# Design review: an antibody Fv against DCN1

The target was Defective in cullin neddylation protein 1 (DCN1) from Yarrowia lipolytica.

Target sequence: MVRSDWRAQEIRRVMTFTGSKEKTARDALEKFDWNVEVAIDHILNTPQVDLSGASKVFDKYRNADSDEIDLDGTIQYITDLGLSLEEPTVLAVAMTAGSPSVGTFTRKPFVEGWAAIGGDTLPAQQKLCRSFAESMTSLNADFQKIYKFTYGFLLQEGQRVLPQETAVDYWRLLLTGKYEHLDKWLSFVTEKYKRNISRDAWNMLYEFMLFQAKDPSLESYDEDGAWPSVIDEYVEFLKE

Starting Fv, numbered sequentially along each chain: VH: QVQLQQSGPRLVRPSQTLSLTCAISGDSVSSNSAAWSWIRQSPSRGLEWLGRTYYRSKWYNDYAVSVKSRITVNPDTSRNQFTLQLNSVTPEDTALYYCARLGMITFGGIYFDYWGQGTLVTVSS VL: QSALTQPASVSGSPGQSITISCTGTSSDVGGYNYVSWYQQHPDKAPKVLLYEVSNRPSGVSSRFSGSKSGNTASLTISGLQAEDQADYHCSSYTSSYTYVFGGGTKLTVL

Predicted starting complex, target first:
Amino acid sequence: MVRSDWRAQEIRRVMTFTGSKEKTARDALEKFDWNVEVAIDHILNTPQVDLSGASKVFDKYRNADSDEIDLDGTIQYITDLGLSLEEPTVLAVAMTAGSPSVGTFTRKPFVEGWAAIGGDTLPAQQKLCRSFAESMTSLNADFQKIYKFTYGFLLQEGQRVLPQETAVDYWRLLLTGKYEHLDKWLSFVTEKYKRNISRDAWNMLYEFMLFQAKDPSLESYDEDGAWPSVIDEYVEFLKE
Amino acid sequence: QVQLQQSGPRLVRPSQTLSLTCAISGDSVSSNSAAWSWIRQSPSRGLEWLGRTYYRSKWYNDYAVSVKSRITVNPDTSRNQFTLQLNSVTPEDTALYYCARLGMITFGGIYFDYWGQGTLVTVSS
Amino acid sequence: QSALTQPASVSGSPGQSITISCTGTSSDVGGYNYVSWYQQHPDKAPKVLLYEVSNRPSGVSSRFSGSKSGNTASLTISGLQAEDQADYHCSSYTSSYTYVFGGGTKLTVL
Repeated sequence: MVRSDWRAQEIRRVMTFTGSKEKTARDALEKFDWNVEVAIDHILNTPQVDLSGASKVFDKYRNADSDEIDLDGTIQYITDLGLSLEEPTVLAVAMTAGSPSVGTFTRKPFVEGWAAIGGDTLPAQQKLCRSFAESMTSLNADFQKIYKFTYGFLLQEGQRVLPQETAVDYWRLLLTGKYEHLDKWLSFVTEKYKRNISRDAWNMLYEFMLFQAKDPSLESYDEDGAWPSVIDEYVEFLKE
Repeated sequence: QVQLQQSGPRLVRPSQTLSLTCAISGDSVSSNSAAWSWIRQSPSRGLEWLGRTYYRSKWYNDYAVSVKSRITVNPDTSRNQFTLQLNSVTPEDTALYYCARLGMITFGGIYFDYWGQGTLVTVSS
Repeated sequence: QSALTQPASVSGSPGQSITISCTGTSSDVGGYNYVSWYQQHPDKAPKVLLYEVSNRPSGVSSRFSGSKSGNTASLTISGLQAEDQADYHCSSYTSSYTYVFGGGTKLTVL
């Protein structure tokens, strides 16, 4: 039986070349069909991410009967981060930590999300939250990610569109002080459009806000372009 | 529009179980952005939060310390409602009982945005 | 006794401003910004006026404003109107994971 002899040799080769422990070498070899060069390349190019710090933060707030942060745990966690429950920065936290819905966190996304950006302690997470708040002061690419995340975060199980009332509340939360024409948009949605909000409509409002910022008079707006009909209707509403 | 409609008996004898129902329209009892509470009001204690139920991948319950040993709040997804059961009642449990939604606009909703019409329950021999 | 202390009653004339206080402890009003105010007319359920100390839900008049200093939150009603005659309740989240309410204040509009 040759299998055990050559596999032990390959494990030792990987360990010698990489300086890794036997388990790390074996796991990489098994993952890559015992190809030594691929396993070595993987180990050398995959930095070890220490999850223990973020895991300790999760443990402080989790429900004792489950491995989840529940509603009260969420309230305490957001308070300890130094955030108001109403400030939009909390959505950046929800995105970073992979929160599945309002008022809850689950372990794997929380720990991996924070560890990936150095949120290894509560003070480190507090510092990162100040960075998040700064990035959310204007319409930029980082803020656009948080904006797009919010739609899926708010959907109920089984819903395909976001209720208008919920969309209005979160547009106020996210866009107050950032989109000059927010009040016009909200008036249009509630008084004229009067329909629930698709993901495409939600996402394309951000693209339109960027377009409008570059062309405030909307002189280059093309009704035959790739804009969804809700944006066409809004442009007509603005011309009234 | 969310509406909460209460039902249940208005007279309960001491030592019995008080049982009330709150039917929900315009929202789901399993909504991932809400929590469903019972609150009571009496002249001597004013408004008093009793407990709640809510769904986040599983069902959670939380109860006020003052009633924790006697209270159960149960969801019923098939009828889109939730119930209050308060065991071993005494005349001190005489109150106007409300069901209410804790609205979750972003961050766990720290206020009750929709209330039932109220049910006055008298505990008396 | 209620966990939060409010005056039992206040009164004012139409057009005046009045303020209702809500005093708690460092474990509730002083320790958190999760203070809410509710208006309750006779035989009606409470209706939220303010949350998180000073925020108004959609549809609530700007005549209602809120503030907090130390362990005391305040509701101010400006331009008092006859329909403002009601009971007013404050509430707070607490460090013991509960919700507490004040005893309520009866506002009489003279």

All structures and outcomes here were predicted by a model, and none was tested experimentally.

## 1. Heavy-chain G108S and light-chain Y97S

Heavy-chain Gly108, in CDR-H3, had no consistent target contact, while light-chain Tyr97, in CDR-L3, lay against target Asp72 and Gln76. The changes were predicted to be tolerated without gain, so the starting design remained the reference. Ser108 reached target Leu71 and Ile75, and Ser97 kept contact with Asp72. A lost salt bridge between heavy-chain Arg52 and target Asp72 may have offset the added packing.

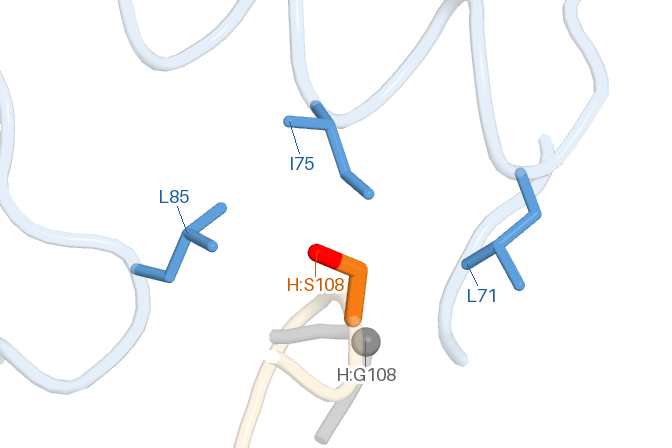
Heavy-chain G108S (old side chain gray, new orange) with target Leu71, Ile75 and Leu85 (blue). These views use one predicted model apiece and draw its polar contacts as dashes; the description keeps to bonds found in a majority of the models.

## 2. Heavy-chain M104F and light-chain Y97S

Heavy-chain Met104, in CDR-H3, rested on target Leu71 and Val102, and light-chain Tyr97 on Asp72 and Gln76. By the model, binding was about as likely as before, and the reference stood. The more rigid Phe104 kept only Val102, while Ser97 hydrogen-bonded to both of the tyrosine's partners, perhaps an even trade.

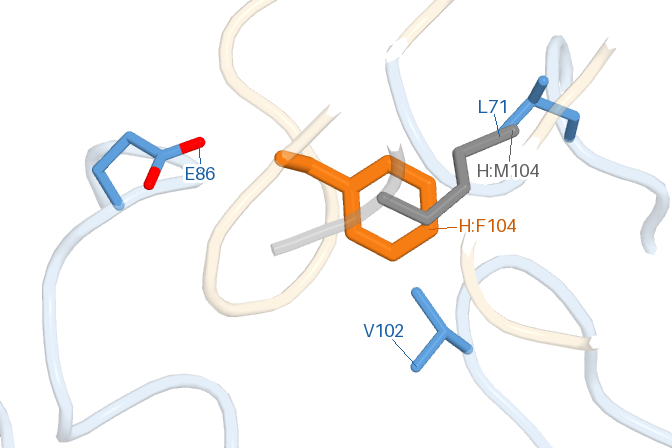
Heavy-chain M104F with target Leu71, Glu86 and Val102.

## 3. Heavy-chain S33Y and light-chain Y97S

The same light-chain change accompanied one in CDR-H1, where heavy-chain Ser33 hydrogen-bonded to target Gln156. The pair was predicted to be slightly advantageous and became the reference. Tyr33 spanned target Leu154, Gln156 and Thr166 and hydrogen-bonded to the Leu154 backbone, while Ser97 touched only Asp72. The ring's reach may have helped, but neither change was tested alone.

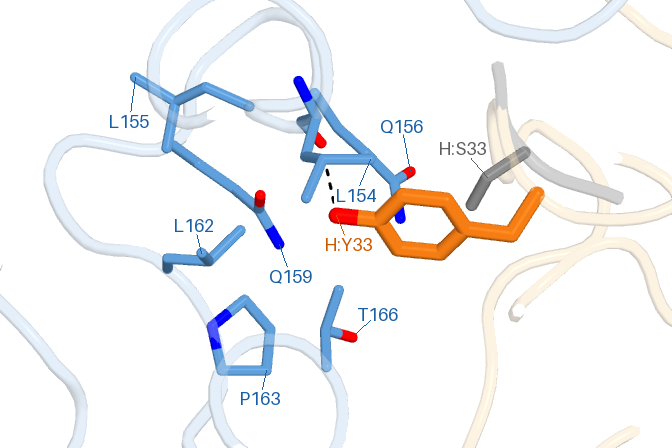
Heavy-chain S33Y with target Leu154, Gln156 and Thr166.

## 4. Heavy-chain Y33S and M104W

Heavy-chain Tyr33 covered the patch around target Leu154, and Met104 touched target Leu71 and Val102. The model made this design slightly less likely to bind, and it was dropped. Trp104 added target Ile75 and Gly103, but Ser33 held only Gln156, so the extra packing apparently did not make up for the missing tyrosine.

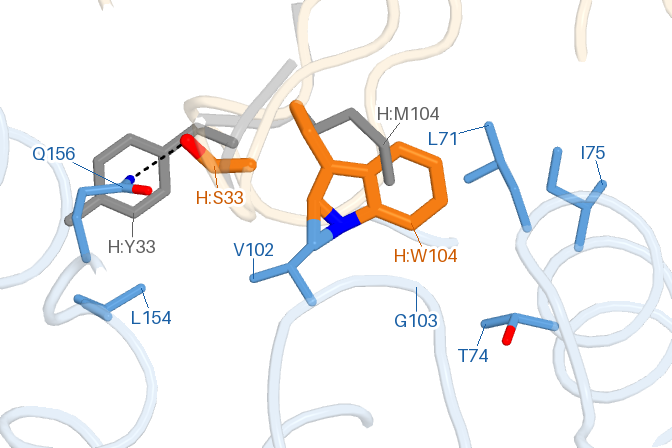
Heavy-chain M104W and Y33S with target Leu71, Ile75, Val102, Leu154 and Gln156.

## 5. Heavy-chain Y54V and R56M

In CDR-H2, heavy-chain Tyr54 and Arg56 hydrogen-bonded to the target backbone at Leu71 and Val102, respectively. Replacing both was predicted to be severely damaging, and the reference was kept. No reliable complex emerged. Neither new side chain can donate those hydrogen bonds, a plausible cause, though their shares could not be separated.

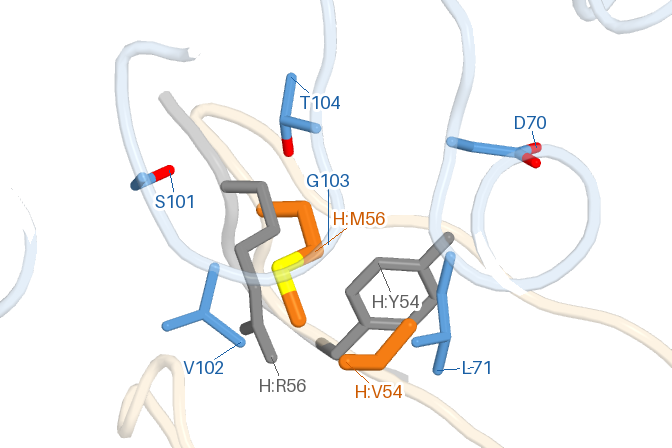
Heavy-chain Y54V and R56M with target Leu71, Val102 and Thr104.

## 6. Heavy-chain Y33S, I110V and Y111P

Heavy-chain Tyr33 lay on target Leu154; in CDR-H3, Ile110 touched target Ile75 and Leu85, and Tyr111 had no regular partner. This design was far less likely to bind, by the model, and was discarded. Its placement was too uncertain to assign contacts. Proline may have distorted the loop, and both other changes shortened contacting side chains.

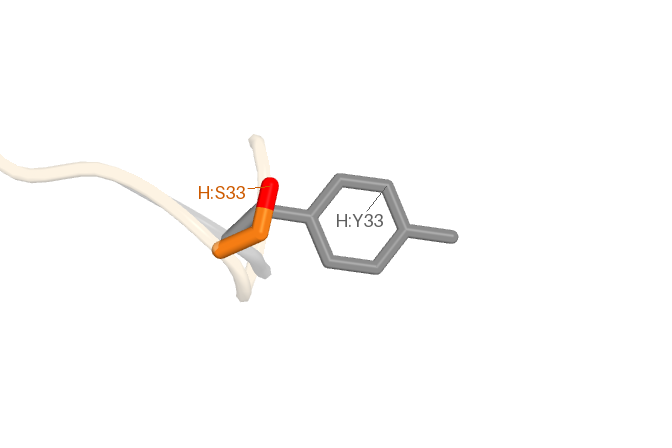
Heavy-chain Y33S, with the previous binder superimposed on the new pose.

## 7. Heavy-chain Y33S, I105R and T106I

Heavy-chain Tyr33 was again removed from target Leu154. In CDR-H3, Ile105 contacted target Asp169 and Tyr170, and Thr106 hydrogen-bonded to target Glu86. Predicted to be slightly advantageous, all three changes entered the reference. Arg105 formed a salt bridge with Asp169, and Ile106 settled against target Glu86, Val90, Leu91 and Leu173. Charge pairing and hydrophobic packing together may have outweighed Ser33 merely grazing target Gln156.

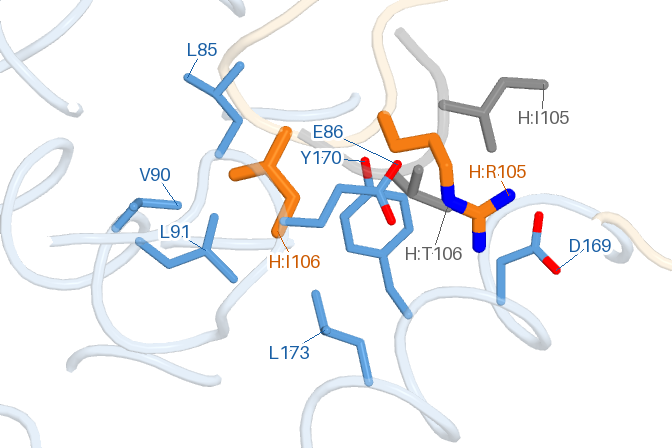
Heavy-chain I105R and T106I with target Val90, Leu91, Asp169 and Leu173, the previous binder superimposed.

## 8. Heavy-chain I106T

Heavy-chain Ile106 occupied that largely hydrophobic patch. Restoring threonine was predicted to be tolerated, though the reference retained isoleucine. Thr106 still met target Val90 and Leu91, suggesting that either branched residue served and that isoleucine alone did not explain the previous gain.

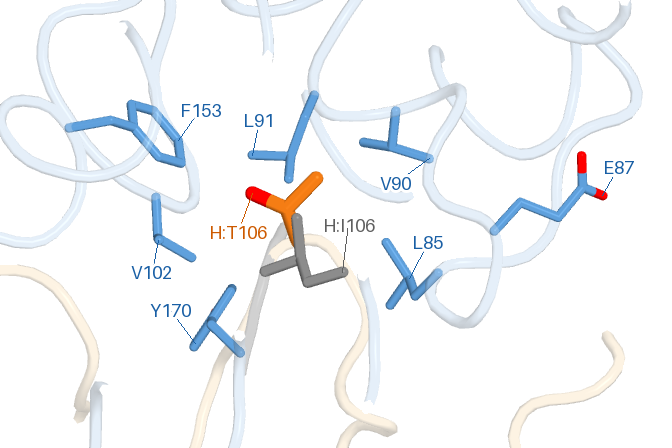
Heavy-chain I106T with target Val90, Leu91 and Tyr170.

## 9. Heavy-chain I106T and F107W

Beside heavy-chain Ile106 and its patch, Phe107 sat among target residues including Ile78, Val90, Val102, Phe105 and Phe153. By the model, the design was probably less likely to bind, and it was not adopted. Trp107 kept those partners and added Leu85, while Thr106 shifted to target Asp169 and Tyr170. The larger ring may have displaced the loop.

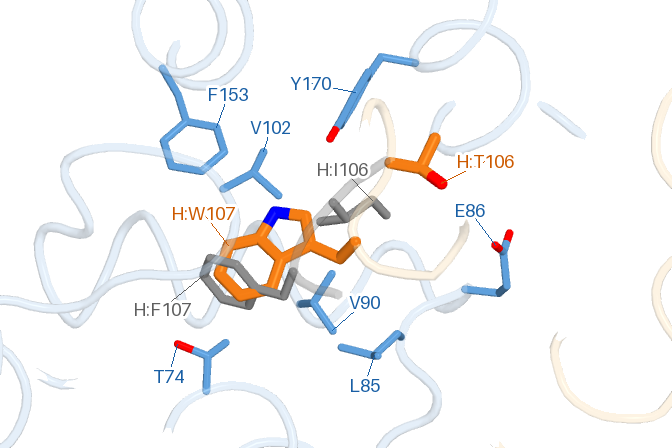
Heavy-chain F107W and I106T with target Leu85, Val90, Phe153 and Tyr170.

## 10. Heavy-chain D62N, R105I and I106T

Heavy-chain framework Asp62 lay near the like-charged target Asp70, Arg105 paired with target Asp169, and Ile106 covered target Val90 and Leu91. The combination was predicted to be damaging, leaving the reference unchanged. Asn62 only brushed target Asp72, Ile105 lacked the salt bridge, and Thr106 moved toward target Leu85. Relieving the repulsion seemingly could not repay these losses.

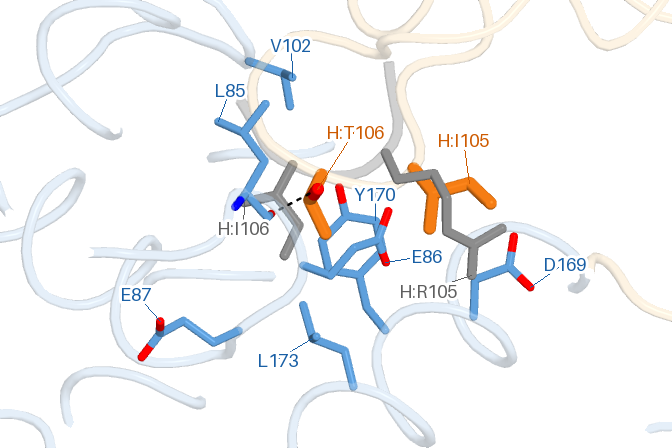
Heavy-chain R105I and I106T with target Leu85, Glu86, Asp169 and Tyr170.

## 11. Heavy-chain F107M and light-chain Y93W

Heavy-chain Phe107 filled the hydrophobic pocket around target Val90, and light-chain Tyr93, in CDR-L3, touched target Ile75. The model found this design more likely to bind, making it the reference. Met107 kept part of the pocket and formed a backbone hydrogen bond with target Leu85. Trp93 covered target Asp72, Ile75 and Gln76 and hydrogen-bonded to Asp72. Methionine's flexibility and tryptophan's broad ring could both have contributed.

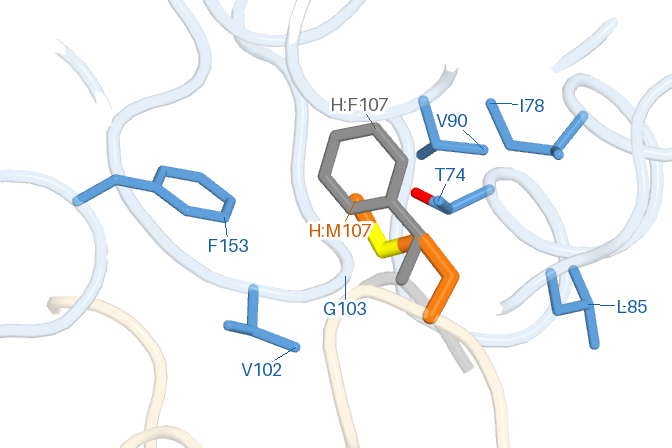
Heavy-chain F107M with target Thr74, Leu85, Val90 and Val102.

## 12. Heavy-chain S33I and light-chain N55K and W93Y

Heavy-chain Ser33 grazed target Gln156. Light-chain Asn55, in CDR-L2, had no stable partner, and Trp93 covered target Asp72, Ile75 and Gln76. These changes were predicted to be damaging and were set aside. Ile33 reached target Val102 and Lys55 formed a salt bridge with target Glu86, but the smaller ring of Tyr93 may have cost more, despite keeping its partners.

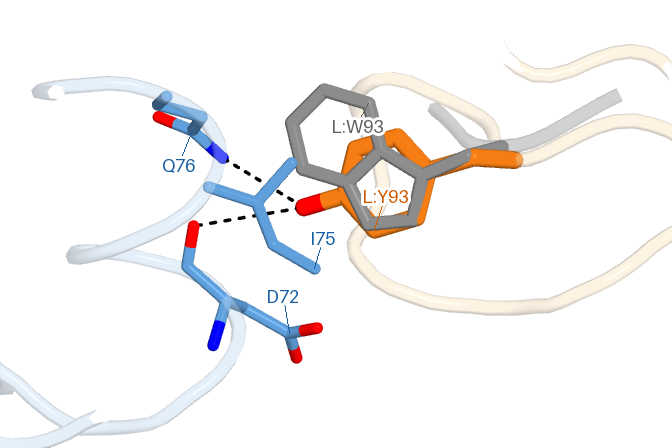
Light-chain W93Y with target Asp72, Ile75 and Gln76.

## 13. Heavy-chain N32M and M104G

Heavy-chain Asn32, in CDR-H1, hydrogen-bonded to the target Leu155 backbone, while Met104 rested on target Leu71 and Val102. Binding became less likely, by the model, so the reference stayed. Met32 contacted target Ser101 and Gln156 but lost the Leu155 bond, and Gly104 scarcely reached target Glu86. Either the missing bond or the lost hydrophobic packing could have been responsible.

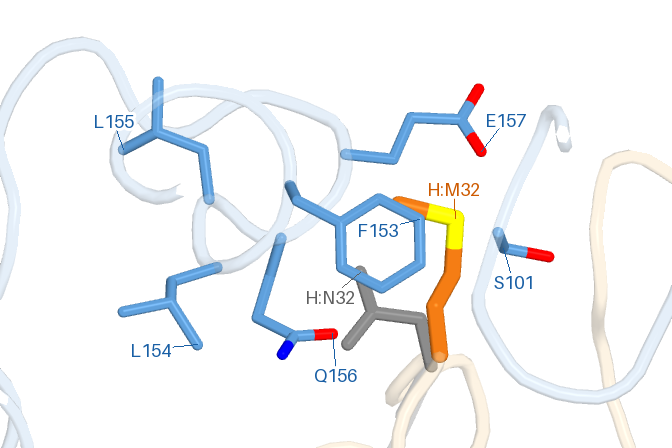
Heavy-chain N32M with target Ser101, Leu155 and Gln156.

## 14. Heavy-chain S33I and R105I

Heavy-chain Ser33 skimmed target Gln156, and Arg105 paired with target Asp169 while lying along Tyr170 and Leu173. The changes were predicted to be tolerated but were not carried forward. Ile33 met target Val102, and Ile105 moved to target Leu71 and Ile75. Hydrophobic repacking may have compensated for the salt bridge.

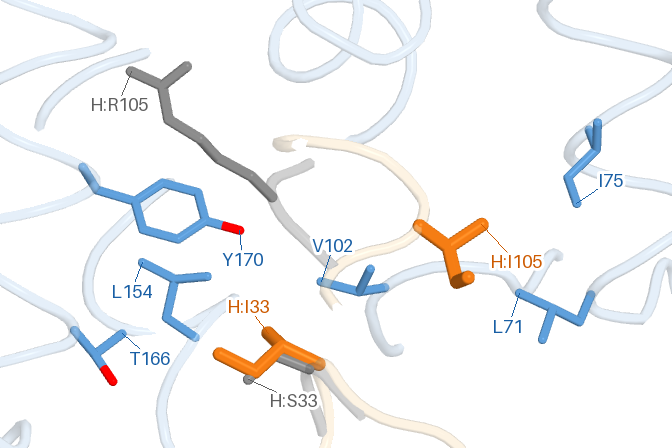
Heavy-chain R105I and S33I with target Leu71, Ile75 and Val102, the previous binder superimposed.

## 15. Light-chain W93Y

Light-chain Trp93 hydrogen-bonded to target Asp72 and covered Ile75 and Gln76. This reversal alone was predicted to be damaging, so tryptophan stayed. Tyr93 kept Ile75 and Gln76 but bonded to the Asp72 backbone instead. The indole probably suited this partly acidic, partly hydrophobic helix surface better.

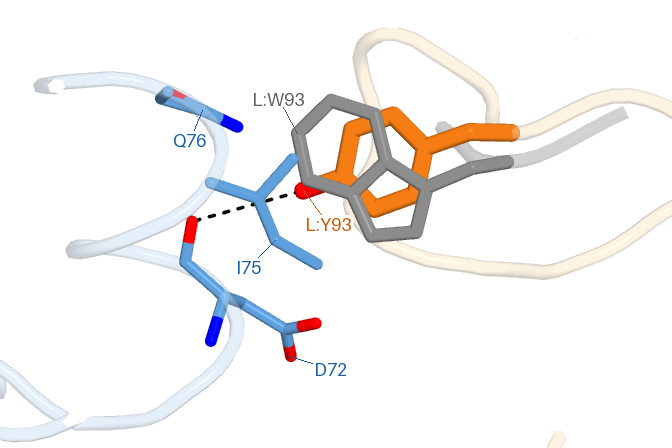
Light-chain W93Y beside target Asp72, Ile75 and Gln76.

## Final design and what the predictions favored

Design 11 was best overall and, by the model, far more likely to bind than the start. It carried heavy-chain I105R, T106I and F107M with light-chain Y93W and Y97S, and its interface was confidently predicted.

Final sequence: VH: QVQLQQSGPRLVRPSQTLSLTCAISGDSVSSNSAAWSWIRQSPSRGLEWLGRTYYRSKWYNDYAVSVKSRITVNPDTSRNQFTLQLNSVTPEDTALYYCARLGMRIMGGIYFDYWGQGTLVTVSS VL: QSALTQPASVSGSPGQSITISCTGTSSDVGGYNYVSWYQQHPDKAPKVLLYEVSNRPSGVSSRFSGSKSGNTASLTISGLQAEDQADYHCSSWTSSSTYVFGGGTKLTVL

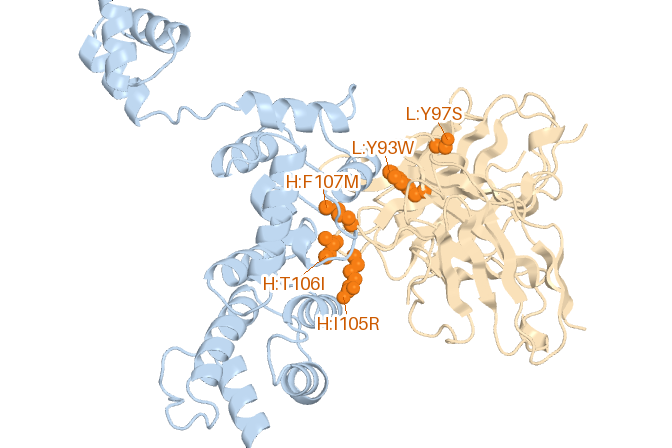
The final complex, with the target pale blue, the binder pale orange and changed side chains as orange spheres.

The predictions favored a largely hydrophobic CDR-H3, with heavy-chain Met104, Ile106, Met107 and Ile110 against target Leu71, Ile75, Leu85, Val90 and Val102. Heavy-chain position 106 also accepted threonine, and Arg105 suited target Asp169 but was replaceable alongside S33I. Light-chain Trp93 had the clearest individual support. Around this core, the predictions favored keeping hydrogen-bond donors to the target backbone at heavy-chain Asn32, Tyr54 and Arg56.

The heavy-chain changes to avoid, all judged only in combination, were Y54V with R56M, I110V with Y111P and Y33S, N32M with M104G, D62N with R105I and I106T, and probably a residue as bulky as tryptophan at position 107.